Researcher: The target is diadenosine tetraphosphate (Ap4A) hydrolase from Corynebacterium ammoniagenes: MTEIEPSVFTKIINGELPGRFVYRDDKCAAFLTIEPLRYGHTLVVPLKQVDKWTDLDSETWLHLSNVSQEIGEAIKTAYDTPRTGFIIAGFDVHHTHIHLFPTEEMAEFDFSKAMAADATDPKAMDEAATRLRQHLNTDENGYRLS

The starting design is a 73-residue minibinder: RSNVLRESPDFLLFRGFSGRYVLYLFENGKRELYAISSSKPSDFDSIPDVKKVGDSFYLLYKKDGKSYVKKLK

This is the structural model for those sequences.
Amino acid sequence: MTEIEPSVFTKIINGELPGRFVYRDDKCAAFLTIEPLRYGHTLVVPLKQVDKWTDLDSETWLHLSNVSQEIGEAIKTAYDTPRTGFIIAGFDVHHTHIHLFPTEEMAEFDFSKAMAADATDPKAMDEAATRLRQHLNTDENGYRLS
Amino acid sequence: RSNVLRESPDFLLFRGFSGRYVLYLFENGKRELYAISSSKPSDFDSIPDVKKVGDSFYLLYKKDGKSYVKKLK
């Protein structure tokens, strides 16, 4: 097994760092970013630490895409916005992640407008997680409720 | 190579996707998110450091050629 340094996202997935999970299964996890563009801004992340999304195997990419579509609909519905923004960039964290965020206009596609972590309201962050879990029918750890 | 800038048993400092510094402080069984409010690289002369002394955490940074120590908690 090749040893690589765990990314910040791997540390969150493994429980070494806190995370507000909204979805989780055996291939991926989704949790709120600590620097939201808007409350509800979610990162969808494969459990495997693969840097570039173009290097994912097809099964993982298709699963990640399918989960992202479901979460994107939940965000749109939960926040009553006309669209859910979708961005893959990956220059800062070398672990594939899809940004999904409630959005009403093109100007919101600007990472420099993200809230600083210390500017977020922890109660609003907790409420965002609860709201999305309800729409996704998941528990506090992101696992589907039967 | 990674966005992890400094790491120790007591803290993790990294750069978020917004370009801001993000800091987690570690205590027994508790990891607490702490964002540096002036958290861009341009706000410091170099990457800041963190030290734990007893139960207290301190930010060590340089700005305009001068060194500073700020108690975080």

Where does it sit?

Modeller: Its strands and loops lie against target residues including hydrophobic V8, L17, I34 and V93, acidic E35 and D92, and the stretch from F111 to D118. All structures and binding effects here are predicted, not measured.

Researcher: Take S to K at position 67, a binder strand residue with no lasting target contact.

Modeller: Computed binding is essentially unchanged. The lysine makes no steady contact either, and is not kept.

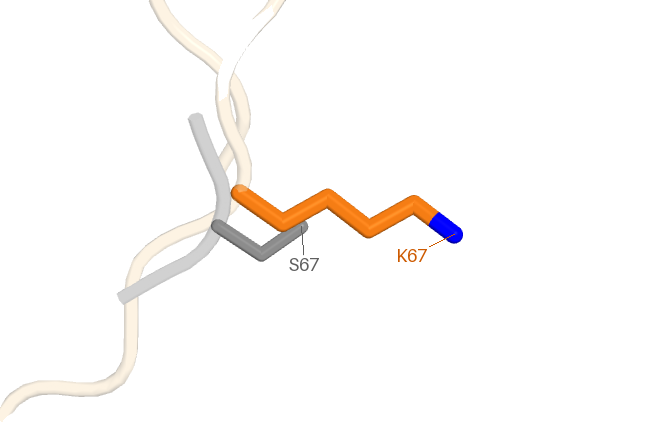
S to K at position 67 has no target residue nearby; close-ups show old side chains gray, new ones orange and target residues blue. Only one of the repeated predictions is pictured each time, with dashes for its possible hydrogen bonds; the text counts only contacts that most of the models share.

Researcher: What about R to S at position 15, F to Y at 17, G to R at 19 and Y to W at 24? R15 grazes the target's D92, F17 nestles among its T33, E35, H41, H99, F111 and A114, G19 is free, and Y24 rests on its L17 and P18.

Modeller: Computed binding goes down, and the mutant is dropped. It has no reliable placement, so the cause is unclear.

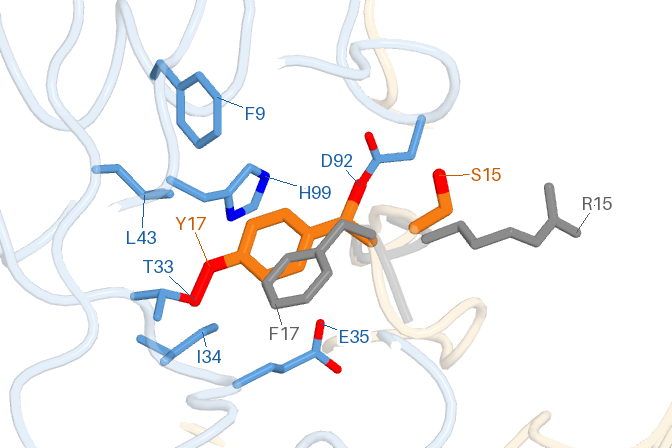
F to Y at position 17 and R to S at 15, with target T33, E35, D92 and H99.

Researcher: And F to Y at position 14, where the strand's phenylalanine leans on target V8?

Modeller: This is expected to enhance affinity, and becomes the best design so far. Tyrosine keeps target V8 and adds V93, while the binder's N3 gains a hydrogen bond to target H94. The hydroxyl probably extends the ring's reach without sacrificing hydrophobic packing.

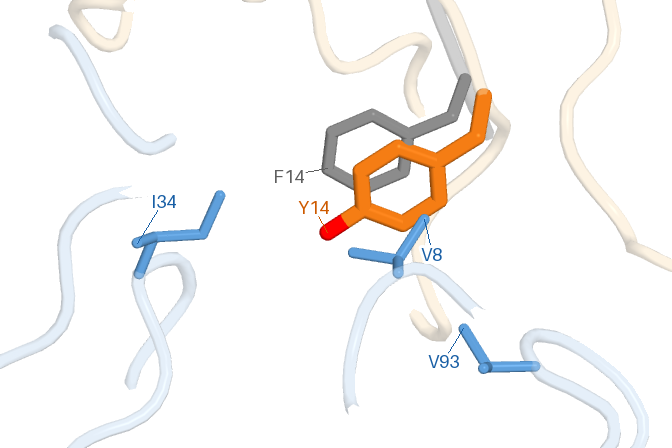
F to Y at position 14, with target V8, I34 and V93.

Researcher: Consider Y to E at position 14, R to Y at 20, Y to I at 24 and L to M at 33. Y14 and Y24 cover those hydrophobic patches, R20 hydrogen-bonds to the target's A114 backbone and touches its A116, and L33 meets its I34.

Modeller: Computed binding falls steeply, with no dependable pose, so we keep the previous design. A carboxylate between valines may be costly, but no replacement is isolated.

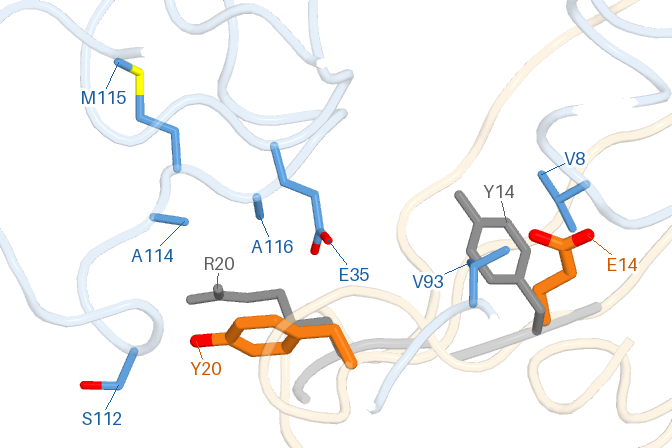
R to Y at position 20 and Y to E at 14, overlaid on the earlier pose, with target V8, V93 and A114.

Researcher: How about N to Y at position 3, F to E at 17, Y to I at 24 and A to H at 35? N3 hydrogen-bonds along target F91, D92 and H94, F17 fills its pocket, Y24 covers target L17 and P18, and A35 meets target A117 and D118.

Modeller: The mutant is expected to reduce affinity and is set aside. Y3 loses the hydrogen bonds, while I24 and H35 lose steady contact. E17 gives up most of the pocket and, despite a backbone hydrogen bond, brings its charge near target D92, which probably repels it.

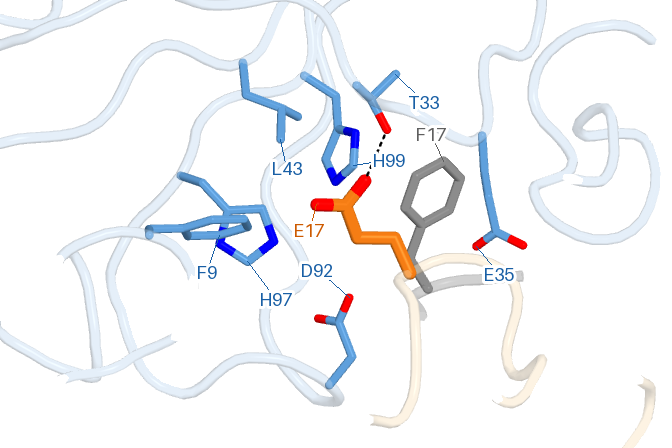
F to E at position 17, with target T33, E35, D92 and H99.

Researcher: Take S to T at position 18, N to D at 28, L to P at 33 and S to D at 56. Loop residues S18 and L33 contact target E35 and I34 respectively; the others have no steady partner.

Modeller: Computed binding goes up, and all four carry forward. T18 keeps serine's hydrogen bond to target E35 and adds packing, P33 shifts to target P18, and neither aspartate makes steady contact. The binder's R20 gains a salt bridge to target E35, and its Y24 reaches target I34. Proline may stiffen the loop helpfully, though credit cannot be assigned.

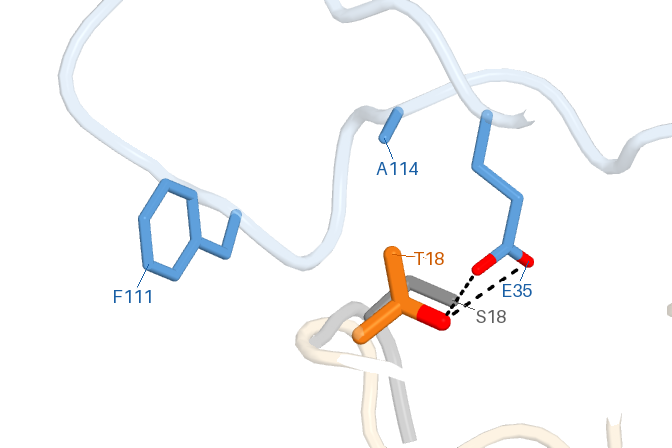
S to T at position 18, with target E35, F111 and A114.

Researcher: What of R to M at position 20, the strand arginine contacting target E35, A114 and A116?

Modeller: Against the best design so far, computed binding drops sharply, and arginine stays. No trustworthy pose emerges. Methionine is long but uncharged, so it presumably cannot replace the salt bridge and hydrogen bond.

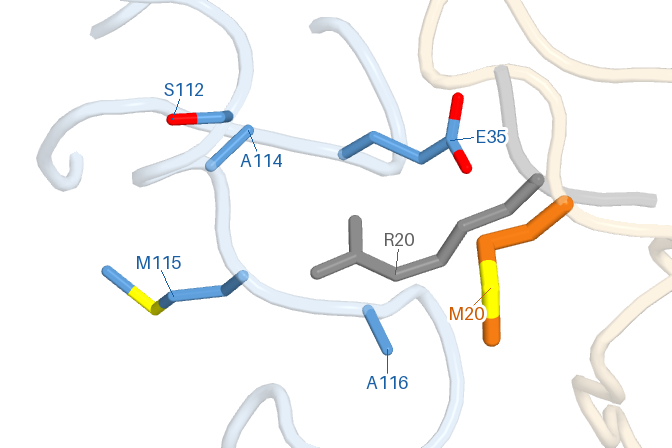
R to M at position 20, with target E35, A114 and A116.

Researcher: And A to R at position 35? This strand alanine now only brushes target I34, A117 and D118.

Modeller: A large reduction in affinity is expected, so alanine remains. Arginine finds no steady partner, and the binder's I36 loses target D118. Its bulk may not fit where the chains approach closely.

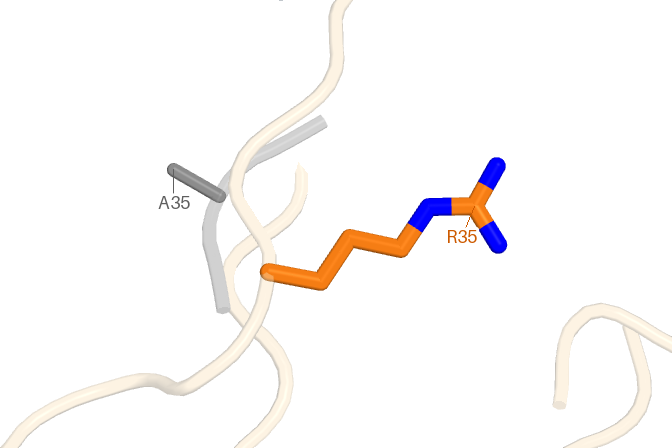
A to R at position 35, with the old binder overlaid on the new pose and no target residue close enough to draw.

Researcher: Consider N to D at position 3, R to K at 15, R to N at 20 and S to F at 37. N3 touches target V93, R15 grazes target D92, R20 has its salt bridge, and S37 hydrogen-bonds to target E35, A117 and D118.

Modeller: Computed binding goes down, and none is kept. D3 gains hydrogen bonds to target H94, and K15 packs against target D92. But N20 holds only a hydrogen bond to target E35, and F37 merely rests on target D118. Those polar losses probably outweigh the gains.

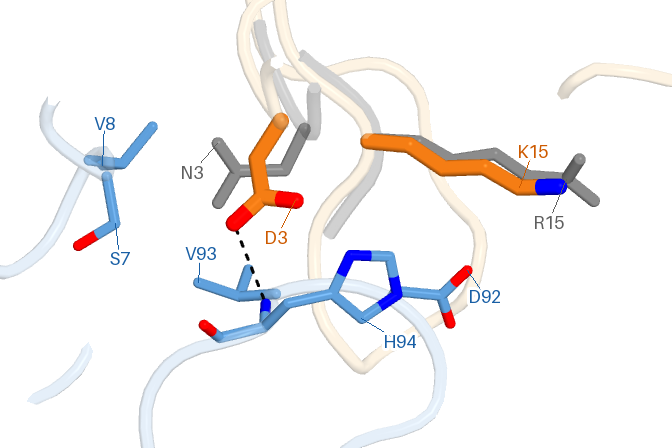
N to D at position 3 and R to K at 15, with target D92, V93 and H94.

Researcher: What about A to G at position 35, with its light contacts, and S to I at 38, a loop serine hydrogen-bonded to target D118?

Modeller: This mutant is expected to reduce affinity greatly and is discarded. Glycine keeps the light contacts, but I38 loses the target. The missing hydroxyl may matter, as may a strand loosened by glycine.

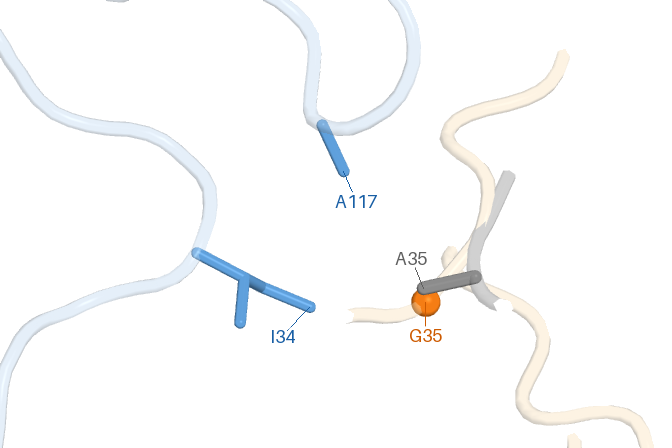
A to G at position 35, with target I34 and A117.

Researcher: And R to A at position 20, where arginine spans target E35 and A114?

Modeller: Computed binding plunges, with no reliable pose, and the replacement is dropped. Since alanine and methionine fare alike, arginine's charged, hydrogen-bonding tip seems to matter beyond length alone.

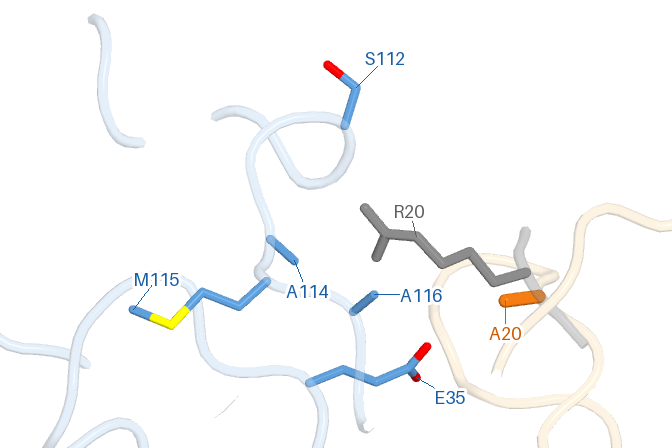
R to A at position 20, with target E35, A114 and A116.

Researcher: Take R to E at position 15, R to M at 20, P to I at 33 and I to M at 36. The old residues touch target D92, E35, P18 and D118 respectively.

Modeller: Down goes computed binding, by a wide margin, and nothing carries over. The pose is uncertain. M20 alone does comparable damage, so we learn little about the others.

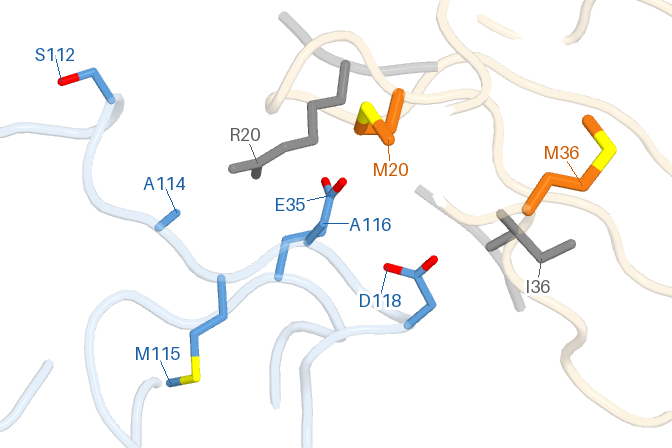
R to M at position 20 and I to M at 36, with target E35, A114 and D118.

Researcher: How about S to T at position 8, a strand residue without steady contact, and T to S at 18, which packs and hydrogen-bonds with target E35?

Modeller: The pair is expected to enhance affinity, giving a new best design so far. S18 retains the hydrogen bond, and T8 has no steady partner. The contacts do not explain the gain, though threonine generally suits strands. Evidently threonine at 18 is dispensable.

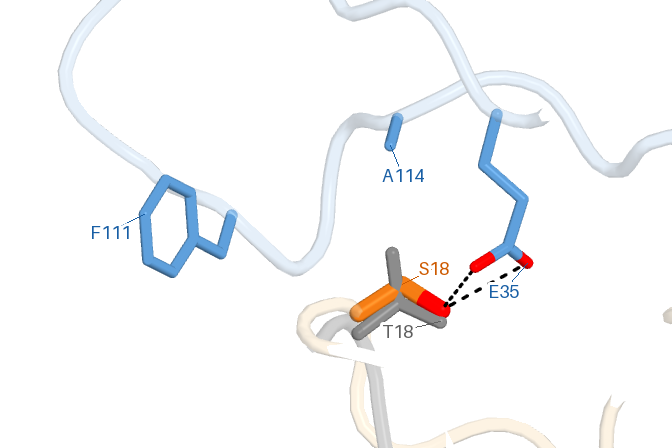
T to S at position 18, with target E35, F111 and A114.

Researcher: Consider S to T at position 2, E to L at 7, L to I at 12 and Y to H at 24. S2 touches target E5, E7 forms a salt bridge with target K11, L12 packs against that lysine, and Y24 covers target L17, P18 and I34.

Modeller: Computed binding goes far down, so these are left behind. T2 and I12 keep their partners, but L7 loses the salt bridge and H24 touches only target L17. Lost charge pairing and reduced hydrophobic cover are both plausible causes.

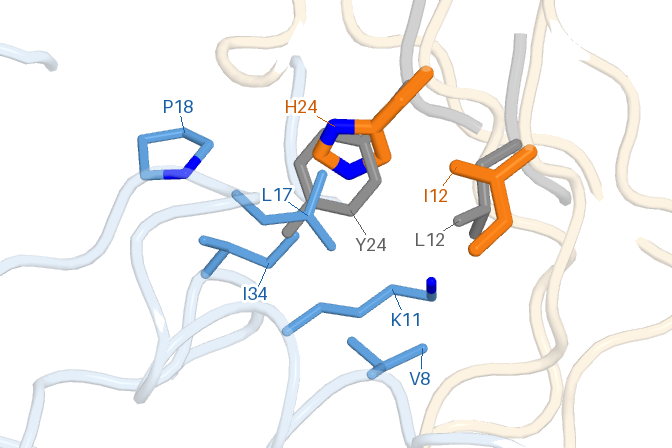
Y to H at position 24 and L to I at 12, with target K11, L17, P18 and I34.

Researcher: And S to D at position 37, the loop serine hydrogen-bonded to target E35 and the backbone around A117?

Modeller: Affinity is expected to be much reduced, and serine stays. Aspartate loses those bonds and sits near target D118, while the binder's S38 also loses a hydrogen bond there. Like charges probably push the loop away.

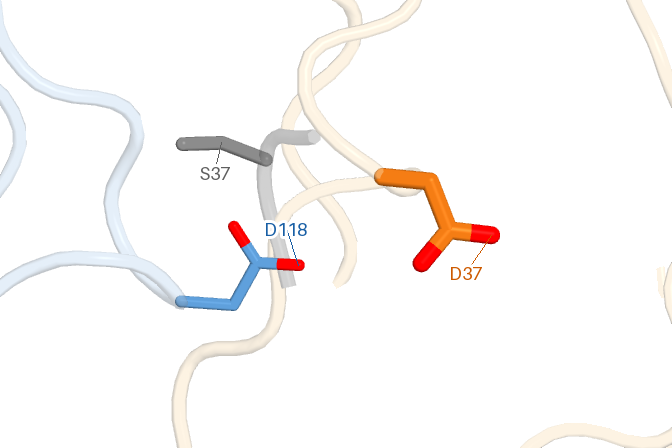
S to D at position 37, with the old binder overlaid on the new pose, beside target D118.

Researcher: What of E to M at position 7, G to S at 16, Y to R at 24 and I to V at 36? E7 pairs with target K11, G16 skims target E35 and D92, Y24 covers its hydrophobic patch, and I36 meets target D118.

Modeller: Computed binding drops heavily, and the mutant is not kept. Without a credible pose, losing the salt bridge and the aromatic ring is only a possible explanation.

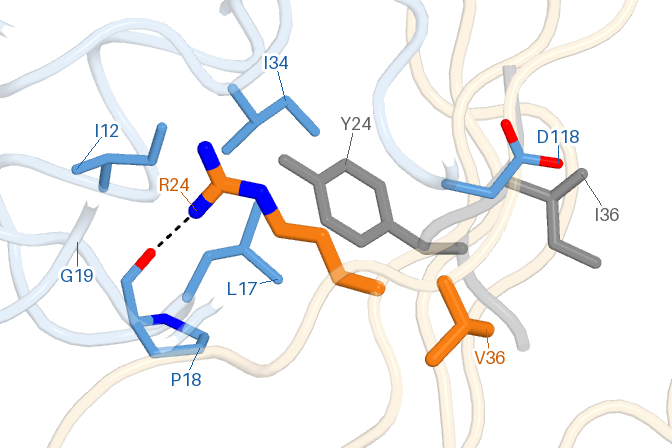
Y to R at position 24 and I to V at 36, with target L17, P18, I34 and D118.

Researcher: Which design is best overall?

Modeller: The one carrying T8, Y14, D28, P33 and D56, with serine restored at 18. Its computed binding is far above the start, with a confidently modelled interface: RSNVLRETPDFLLYRGFSGRYVLYLFEDGKREPYAISSSKPSDFDSIPDVKKVGDDFYLLYKKDGKSYVKKLK

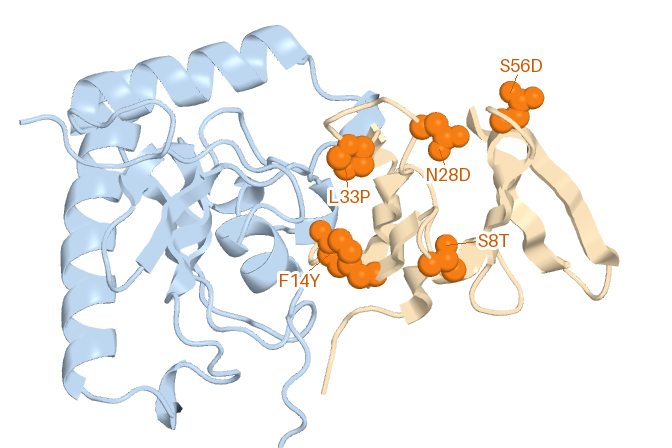
The final complex, with target pale blue, binder pale orange and side chains differing from the start as orange spheres.

Researcher: What does this target want from a binder?

Modeller: The predictions favor arginine at binder position 20, bridging target E35 and the A114 backbone, and tyrosine at 14 over target V8 and V93. They favor small hydroxyl residues at 18, 37 and 38 beside target E35 and D118, and alanine at 35. F17 in the pocket by target H99, Y24 over target L17, P18 and I34, and E7 opposite target K11 also look worth keeping, although they change only alongside other replacements. The predictions argue against neutral residues at 20, bulk at 35, and negative charge at 37 or, less certainly, at 17.